The starting design is a 65-residue minibinder, two helices joined by a long, acidic loop, set against a PD(D/E)XK endonuclease domain-containing protein. All structures and binding effects described here are computed predictions rather than experimental results.

Target sequence: MNSNDKSSRGNASQFFVAGELCRRGWPAVVTLGNTPNTDVLVTNIEGTKFVHVQVKTFVPGNATCSVGRKAEIDFGANFFWILVGIPYPNTKSEFSYYIIPSSDMAQNVAVAHRKWLADPGLKGNARKDSNVRTVHLPPRTSYSGWDISSYHNRWDLIEAKLRAF

Starting design: MSIKEILYAIILILASFLDDDDEEYYDDDYPGRGKHHHEHSPIDEIIYAIIAIIQAILSYIKRNQ

A model of the two together, with the target as the first chain:
């Protein structure tokens, strides 16, 4: 797969997320291509509550999903990351979704990165800091021990914000 | 609009000037793996520092409510 395939898969994941939220009865839109920080905007029927969603894509079976340094920012209670496992066409793998509140993402990604930097690894080499951040996918856990299995299909976390008074 | 809502809006605006870092890399505990880009823009570091200050303010507000 080349970089163009990654872009198309990223686009696909945004539409699948918006489609699933719509299927559940929540008006959702995919934002325009230059809309920073928010890939999908979802609201209650009344248009009075809003949840922001950032979507990141992985291939089922991969060890990690890249989320970027912005994942360390806590954007507040109405912001969620959705990590979407998009299988290649004509495979038996299922789509998968991990719905992660911004505060949980920020805390765990920051801790995992700091632990990674402090650990010289198998070769004992000093690690170089960068803006790259990843989330380890089940059955793996991060450097902090974070296991995201409990976020699988947790659409209820978003729905709770849309129903909140 | 509460002060917390204003601060989160400011964070979102500031974050909009930061690039997305979607580069794949592999844990270097597995030799011969991965692609890793090292990027430290001085402007981006200033923006991250301002965001960190705002997050500290938010943490203070939450502890005193």
């Amino acid at each position: 797969m080349n970089s163009n395939d990654k872009s198309s898969r990223g686009n696909a994941s945004q539409f699948f997320v918006a489609g699933e939220l719509c299927r559940r009865g929540w008006p959702a839109v995919v934002t325009l291509g230059n809309t920073p920080n928010t890939d999908v905007l979802v609201t209650n029927i009344e248009g009075t509550k809003f949840v922001h969603v950032q979507v990141k894509t992985f291939v089922p079976g991969n060890a990690t999903c890249s989320v970027g340094r912005k994942a360390e920012i806590d954007f507040g209670a109405n912001f969620f990351w959705i990590l979407v496992g998009i299988p290649y066409p004509n495979t038996k793998s299922e789509f998968s979704y991990y719905i992660i509140p911004s505060s949980d993402m920020a805390q765990n990604v920051a801790v995992a990165h700091r632990k990674w930097l402090a650990d010289p690894g198998l070769k004992g080499n000093a690690r170089k800091d960068s803006n790259v951040r990843t989330v380890h996918l089940p059955p793996r856990t991060s450097y902090s021990g974070w296991d995201i299995s409990s976020y699988h299909n947790r659409w209820d976390l978003i729905e709770a914000k849309l129903r909140a008074f | 609009m509460s002060i917390k809502e204003i601060l989160y809006a400011i964070i979102l605006i500031l974050a909009s000037f930061l690039d997305d870092d979607d580069e794949e890399y592999y844990d270097d505990d597995y030799p011969g793996r991965g692609k890793h880009h090292h990027e430290h823009s001085p402007i981006d570091e200033i923006i991250y520092a301002i965001i960190a200050i705002i997050q500290a303010i938010l943490s203070y507000i939450k502890r005193n409510q």

On the binder's first helix, Tyr8, Ile11, Leu12 and Ala15 gather around the target's Phe75, while Ser16 rests on the target's Pro36. The loop pairs binder Asp20 and Asp22 with target Lys70 and Lys56. On the second helix, Glu45 and Tyr48 meet target Arg69, and Ile51 meets target Ile73. Each design is built from, and compared with, the incumbent, the best design so far, initially this one. Changed residues always belong to the binder, and the partners they touch to the target.

The first design changes leucine 18 to methionine and proline 31 to aspartate, both in the loop. Leu18 lies against Lys70, with a backbone hydrogen bond to it, and Pro31 touches Lys123. The pair is expected to make little difference, so the incumbent stays. Met18 preserves both interactions, as suits a similarly hydrophobic residue, and Asp31 forms a backbone hydrogen bond with Lys128.

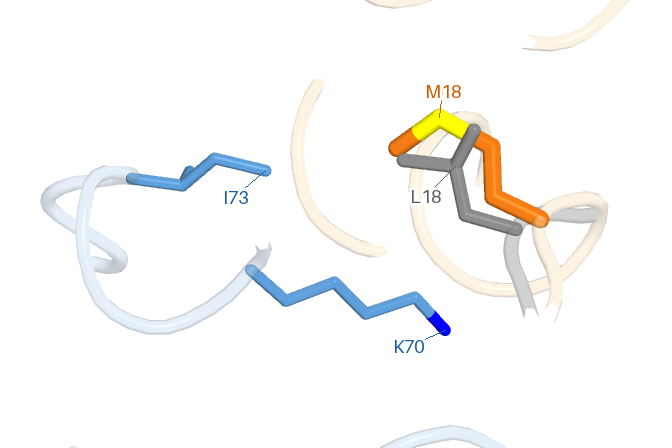
Leucine 18 to methionine near target Lys70 and Ile73, with the old side chain gray, the new one orange and target residues blue. These views use one predicted model apiece and draw its polar contacts as dashes; the text counts only contacts that most of the models share.

Next, leucine 18 to asparagine, beside Lys70, accompanies glutamate 45 to arginine, at the salt bridge with Arg69. This is expected to hurt severely, and no reliable binding arrangement emerges. Placing one arginine opposite another may cause repulsion, and asparagine offers less nonpolar surface than leucine, but their effects cannot be separated.

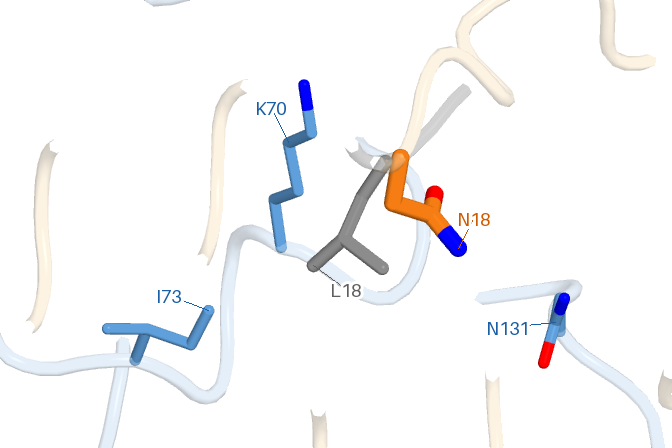
Leucine 18 to asparagine, with target Lys70, Ile73 and Asn131.

Another design changes tyrosine 30 to phenylalanine, histidine 36 to aspartate and glutamate 39 to arginine. Of these loop residues, only Glu39 reaches the target, grazing Asn131. Predicted binding is essentially unchanged. None of the replacements finds a lasting partner, which may explain why even a charge reversal is tolerated.

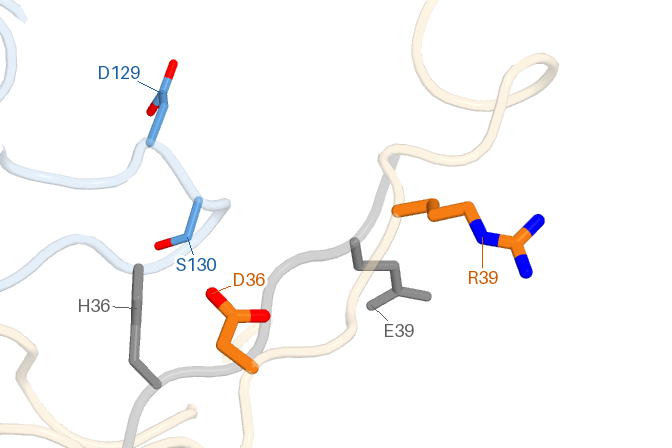
Histidine 36 to aspartate and glutamate 39 to arginine near target Asp129 and Ser130, with the old binder overlaid on the new pose.

Alanine 15 to leucine is tried with aspartate 27 to phenylalanine and aspartate 29 to tryptophan. Ala15 sits against Phe75 and hydrogen-bonds to Lys70 through its backbone; in the loop, Asp27 brushes Arg127 and Asp29 touches Leu122. The combination is expected to hurt. Leu15 additionally reaches Ile73, but the binder shifts, its Ile11 leaves Phe75, and neither new aromatic residue settles on the target. Leucine may be too large for the space alanine fills.

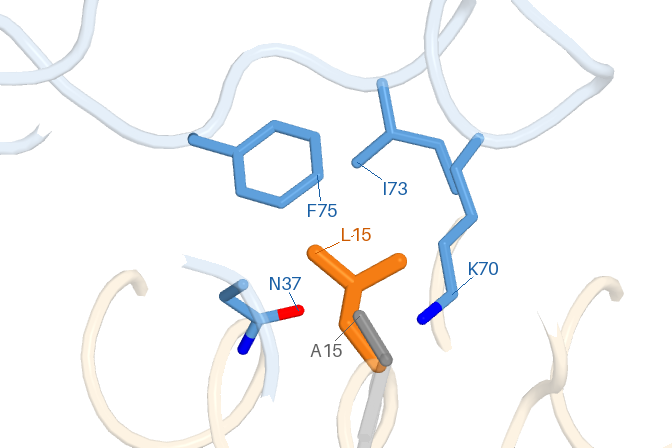
Alanine 15 to leucine among target Asn37, Lys70, Ile73 and Phe75.

Within the loop, tyrosine 25 to asparagine replaces a ring lying on Val132 and Thr134, while aspartate 27 to tryptophan replaces a faint contact with Arg127. No appreciable effect is expected. The binder shifts, leaving Asn25 just brushing Val132 and Trp27 just brushing Thr64. The tyrosine's packing appears dispensable.

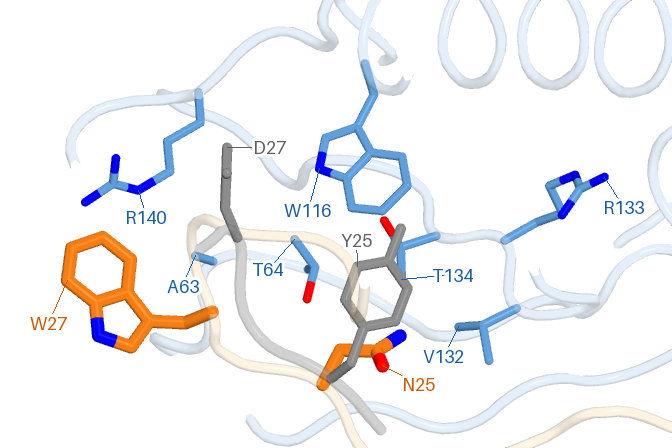
Tyrosine 25 to asparagine and aspartate 27 to tryptophan, with target residues including Thr64, Val132 and Thr134.

The following design changes aspartate 21 to asparagine and glutamine 55 to asparagine. Asp21, in the loop, touches Asn131 and shares a backbone hydrogen bond with Gly68; Gln55, on the second helix, only skims Ile73 and Asp74. Together the changes are expected to help, and this design becomes the incumbent. Asn21 keeps Asn131 but loses the bond to Gly68, while Asn55 settles against Asp74 and hydrogen-bonds to its backbone. The shorter amide may fit that edge better, although neither change is tested alone.

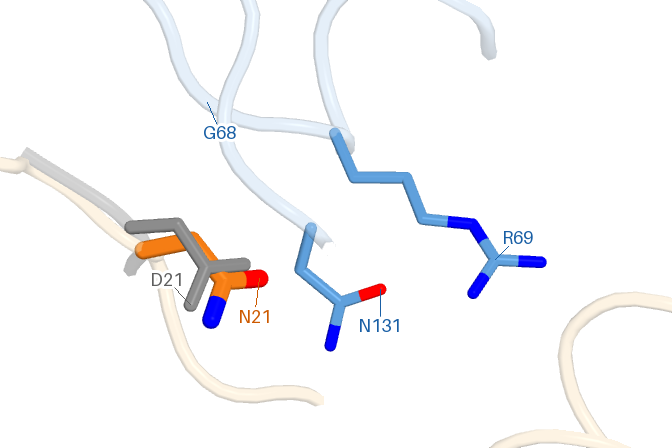
Aspartate 21 to asparagine beside target Gly68, Arg69 and Asn131.

From this incumbent come leucine 18 to aspartate, asparagine 21 to serine and aspartate 28 to threonine. The old residues lie against Lys70, against Asn131 and barely against Arg127, respectively. These changes are expected to hurt. Asp18 retains Lys70, but Ser21 has no stable partner and Thr28 makes only glancing contacts. As the binder shifts, its Asp20 moves from Lys70 to Lys56, and its Asp22 loses that lysine. An extra negative charge may have upset the loop's pairings.

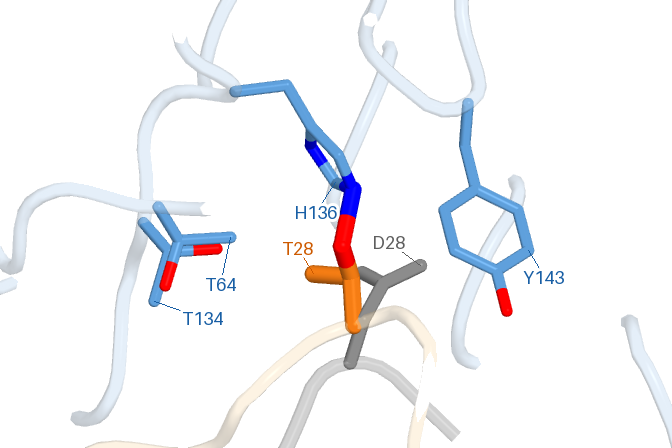
Aspartate 28 to threonine near target Thr64, Thr134, His136 and Tyr143.

Three leucines enter together: serine 16 to leucine, tyrosine 26 to leucine and aspartate 28 to leucine. Ser16 rests on Pro36, Tyr26 has no regular partner, and Asp28 grazes Arg127. The result is expected to hurt binding. Leu16 still meets Pro36 and the loop leucines contribute little, but the binder moves and loses its hydrogen bond from Leu18 to Lys70 and its salt bridge from Asp22 to Lys56. Bulk at the end of the first helix could be displacing the adjoining loop.

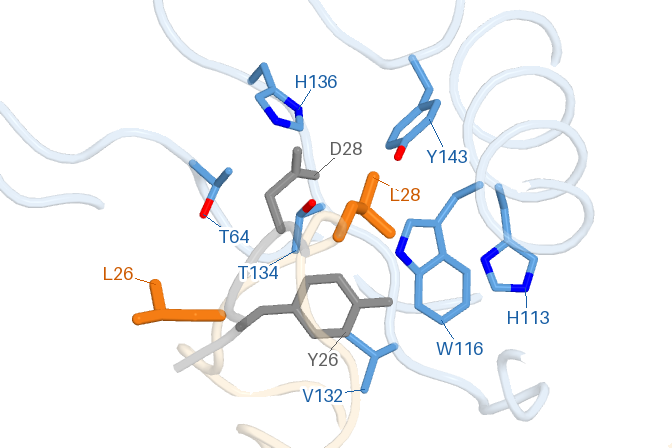
Aspartate 28 to leucine and tyrosine 26 to leucine, with target residues including Thr64, Trp116 and Val132.

Alanine 15 to methionine, at the contact with Phe75 and Lys70, is paired with tyrosine 26 to phenylalanine, which starts without a partner. Here the changes are expected to hurt badly. Phe26 remains unengaged. Met15 spreads across Asn37, Lys70, Ile73 and Phe75, yet the binder is displaced, and the backbone hydrogen bonds from its positions 12, 15 and 18 disappear. As with leucine, a larger side chain probably prevents the helix from sitting close.

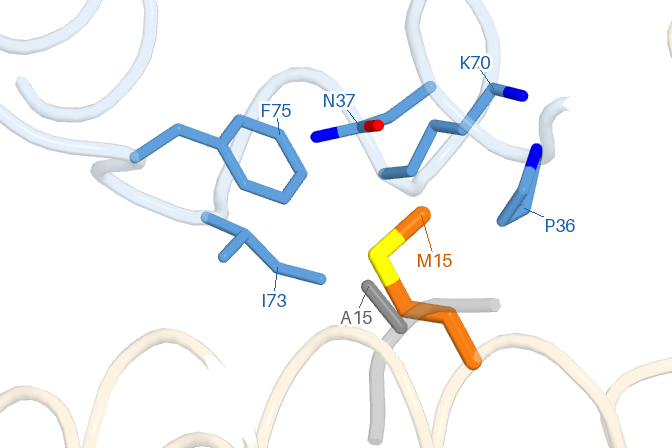
Alanine 15 to methionine amid target Pro36, Asn37, Lys70, Ile73 and Phe75.

A further design combines serine 16 to phenylalanine, aspartate 19 to tryptophan and glutamate 24 to glutamine. Ser16 meets Pro36, whereas Asp19 only brushes Lys70, and Glu24 Met1 and Lys6. This set is expected to hurt greatly, and the complex cannot be modelled with confidence. Crowding by two large rings near the helix end is plausible, but there are no dependable contacts to confirm it.

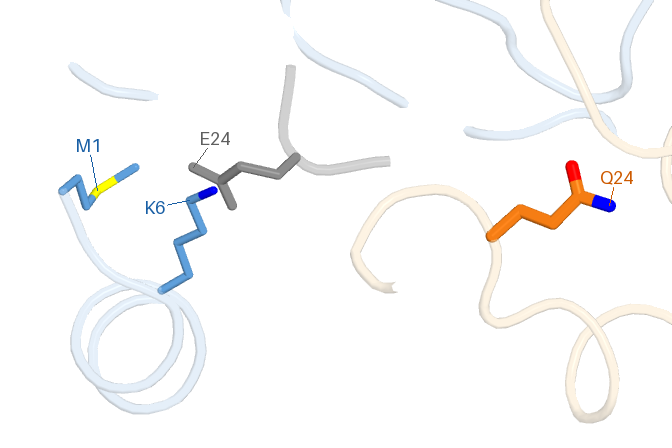
Glutamate 24 to glutamine near target Met1 and Lys6, with the variant overlaid on the earlier design's pose.

Tyrosine 26 to aspartate and glycine 34 to proline alter two loop residues without consistent target contacts. They are expected neither to help nor to hurt. Asp26 stays free, and Pro34 gains Val132 while binder Pro31 loses a contact with Trp116, perhaps an even exchange.

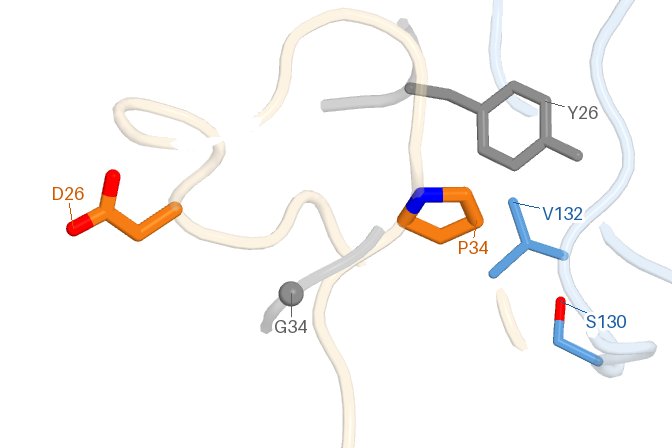
Tyrosine 26 to aspartate and glycine 34 to proline near target Ser130 and Val132, with the old binder overlaid on the new pose.

The next changes are tyrosine 8 to glutamate, glutamate 23 to glycine and isoleucine 51 to valine. Tyr8 covers Phe75 and Gly76, Glu23 touches Val132 and has a backbone hydrogen bond with Ser66, and Ile51 meets Ile73. The trio is expected to hurt. Val51 keeps its partner, but Glu8 retains only Gly76 and Gly23 merely skims Ser66. Lost aromatic cover on Phe75 is a likely contributor, as is a more flexible loop.

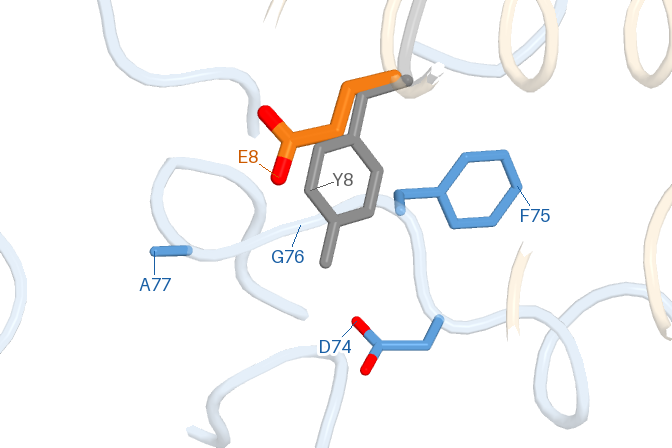
Tyrosine 8 to glutamate beside target Asp74, Phe75, Gly76 and Ala77.

Tyrosine 26 to arginine, at an unengaged position, comes with tyrosine 48 to tryptophan, at the contact with Arg69. The expected effect is negligible. Arg26 nevertheless hydrogen-bonds to His113 and lies on Trp116 and Val132, and Trp48 extends to Lys70 and Ile73. The contacts do not explain why no gain follows.

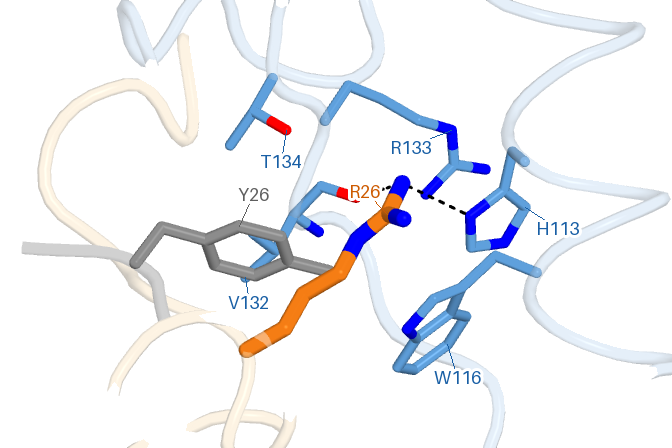
Tyrosine 26 to arginine near target His113, Trp116 and Val132, with the old binder overlaid on the new pose.

Alanine 15 to arginine, beside Phe75 and Lys70, is joined by tyrosine 30 to valine, where the ring lightly touches Trp116 and Arg127. These are expected to hurt severely, with no credible placement of the binder. Arginine would bring bulk and a positive charge next to Lys70, consistent with the poor showing of every design that enlarges position 15.

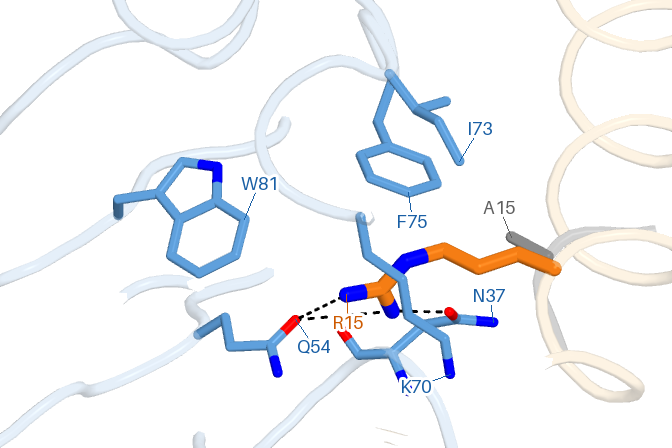
Alanine 15 to arginine, with target residues including Asn37, Lys70, Ile73 and Phe75.

Leucine 18 to isoleucine and asparagine 21 to lysine revisit the contacts with Lys70 and Asn131. Binding is expected to stay about level. Ile18 preserves both interactions with Lys70, again suggesting that similar hydrophobic residues are interchangeable here. Lys21 has no firm partner and binder Asp22 loses its salt bridge to Lys56, so neither contact seems essential.

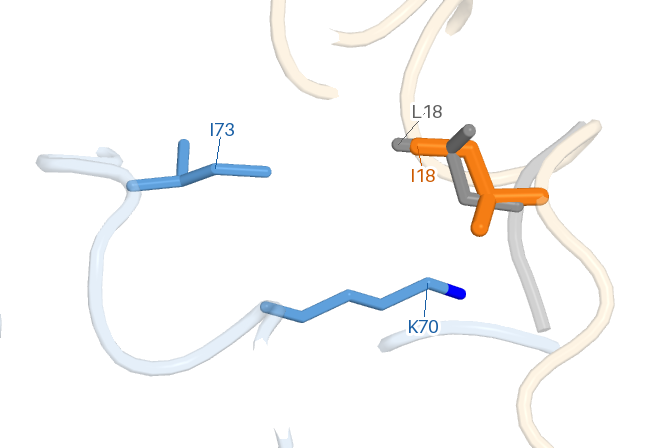
Leucine 18 to isoleucine beside target Lys70 and Ile73.

Another design changes leucine 12 to methionine, aspartate 19 to proline and aspartate 28 to glutamate. Leu12 lies on Phe75 and Asn37, with a backbone hydrogen bond to the latter; Asp19 and Asp28 graze Lys70 and Arg127, respectively. This combination is expected to help, and it becomes the incumbent. Met12 keeps the old contacts and adds His52 and Phe79, while Pro19 still only brushes Lys70 and Glu28 has no lasting partner. Flexible methionine may fill the aromatic patch better, and proline may steady the loop, but the credit cannot be divided.

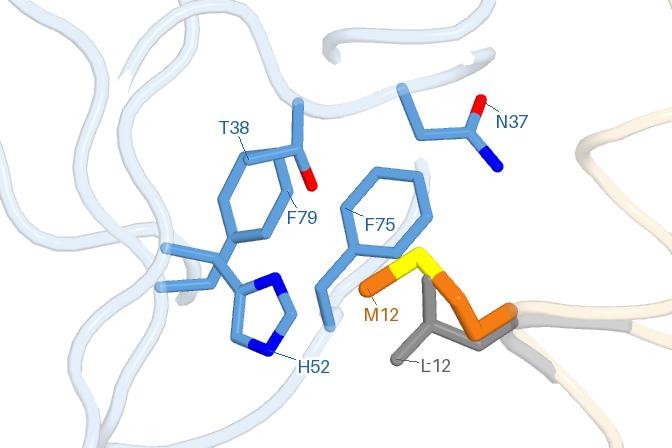
Leucine 12 to methionine among target Asn37, Thr38, His52, Phe75 and Phe79.

This incumbent is the best design overall, carrying Met12, Pro19, Asn21, Glu28 and Asn55. It has a confidently modelled interface and is predicted to bind far better than the start.

Final design: MSIKEILYAIIMILASFLPDNDEEYYDEDYPGRGKHHHEHSPIDEIIYAIIAIINAILSYIKRNQ

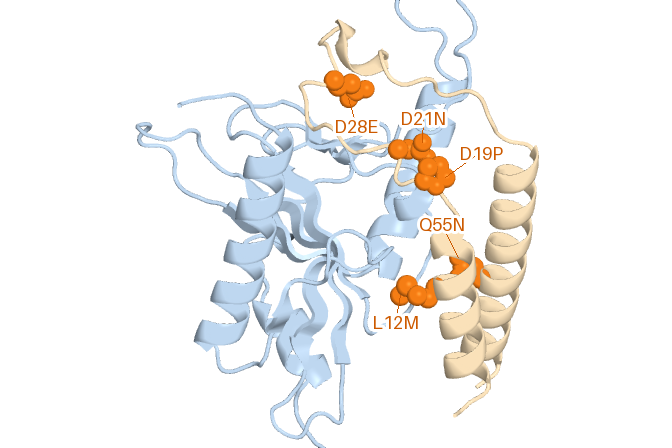
The final complex, with the target pale blue, the binder pale orange and side chains that differ from the start as orange spheres.

For this target, the predictions favor a closely seated helix that covers Phe75 with an aromatic residue at binder position 8, a hydrophobic one at 11 and a long, flexible one at 12. Positions 15 and 16 appear to need small side chains, and position 18 a hydrophobic one against target Lys70. The best design keeps acidic residues at 20, 22 and 45, facing the target's Lys70, Lys56 and Arg69. Its second helix sets an aromatic residue at 48 and an aliphatic one at 51 against target Ile73, and a short amide at 55 against the backbone of target Asp74. The middle of the binder's loop tolerates varied chemistry, though added contacts there show no clear benefit. Although each was tried only alongside other changes, the predictions argue against bulk at 15 or 16, a polar residue at 18, an acid in place of the ring at 8 and a positive charge at 45.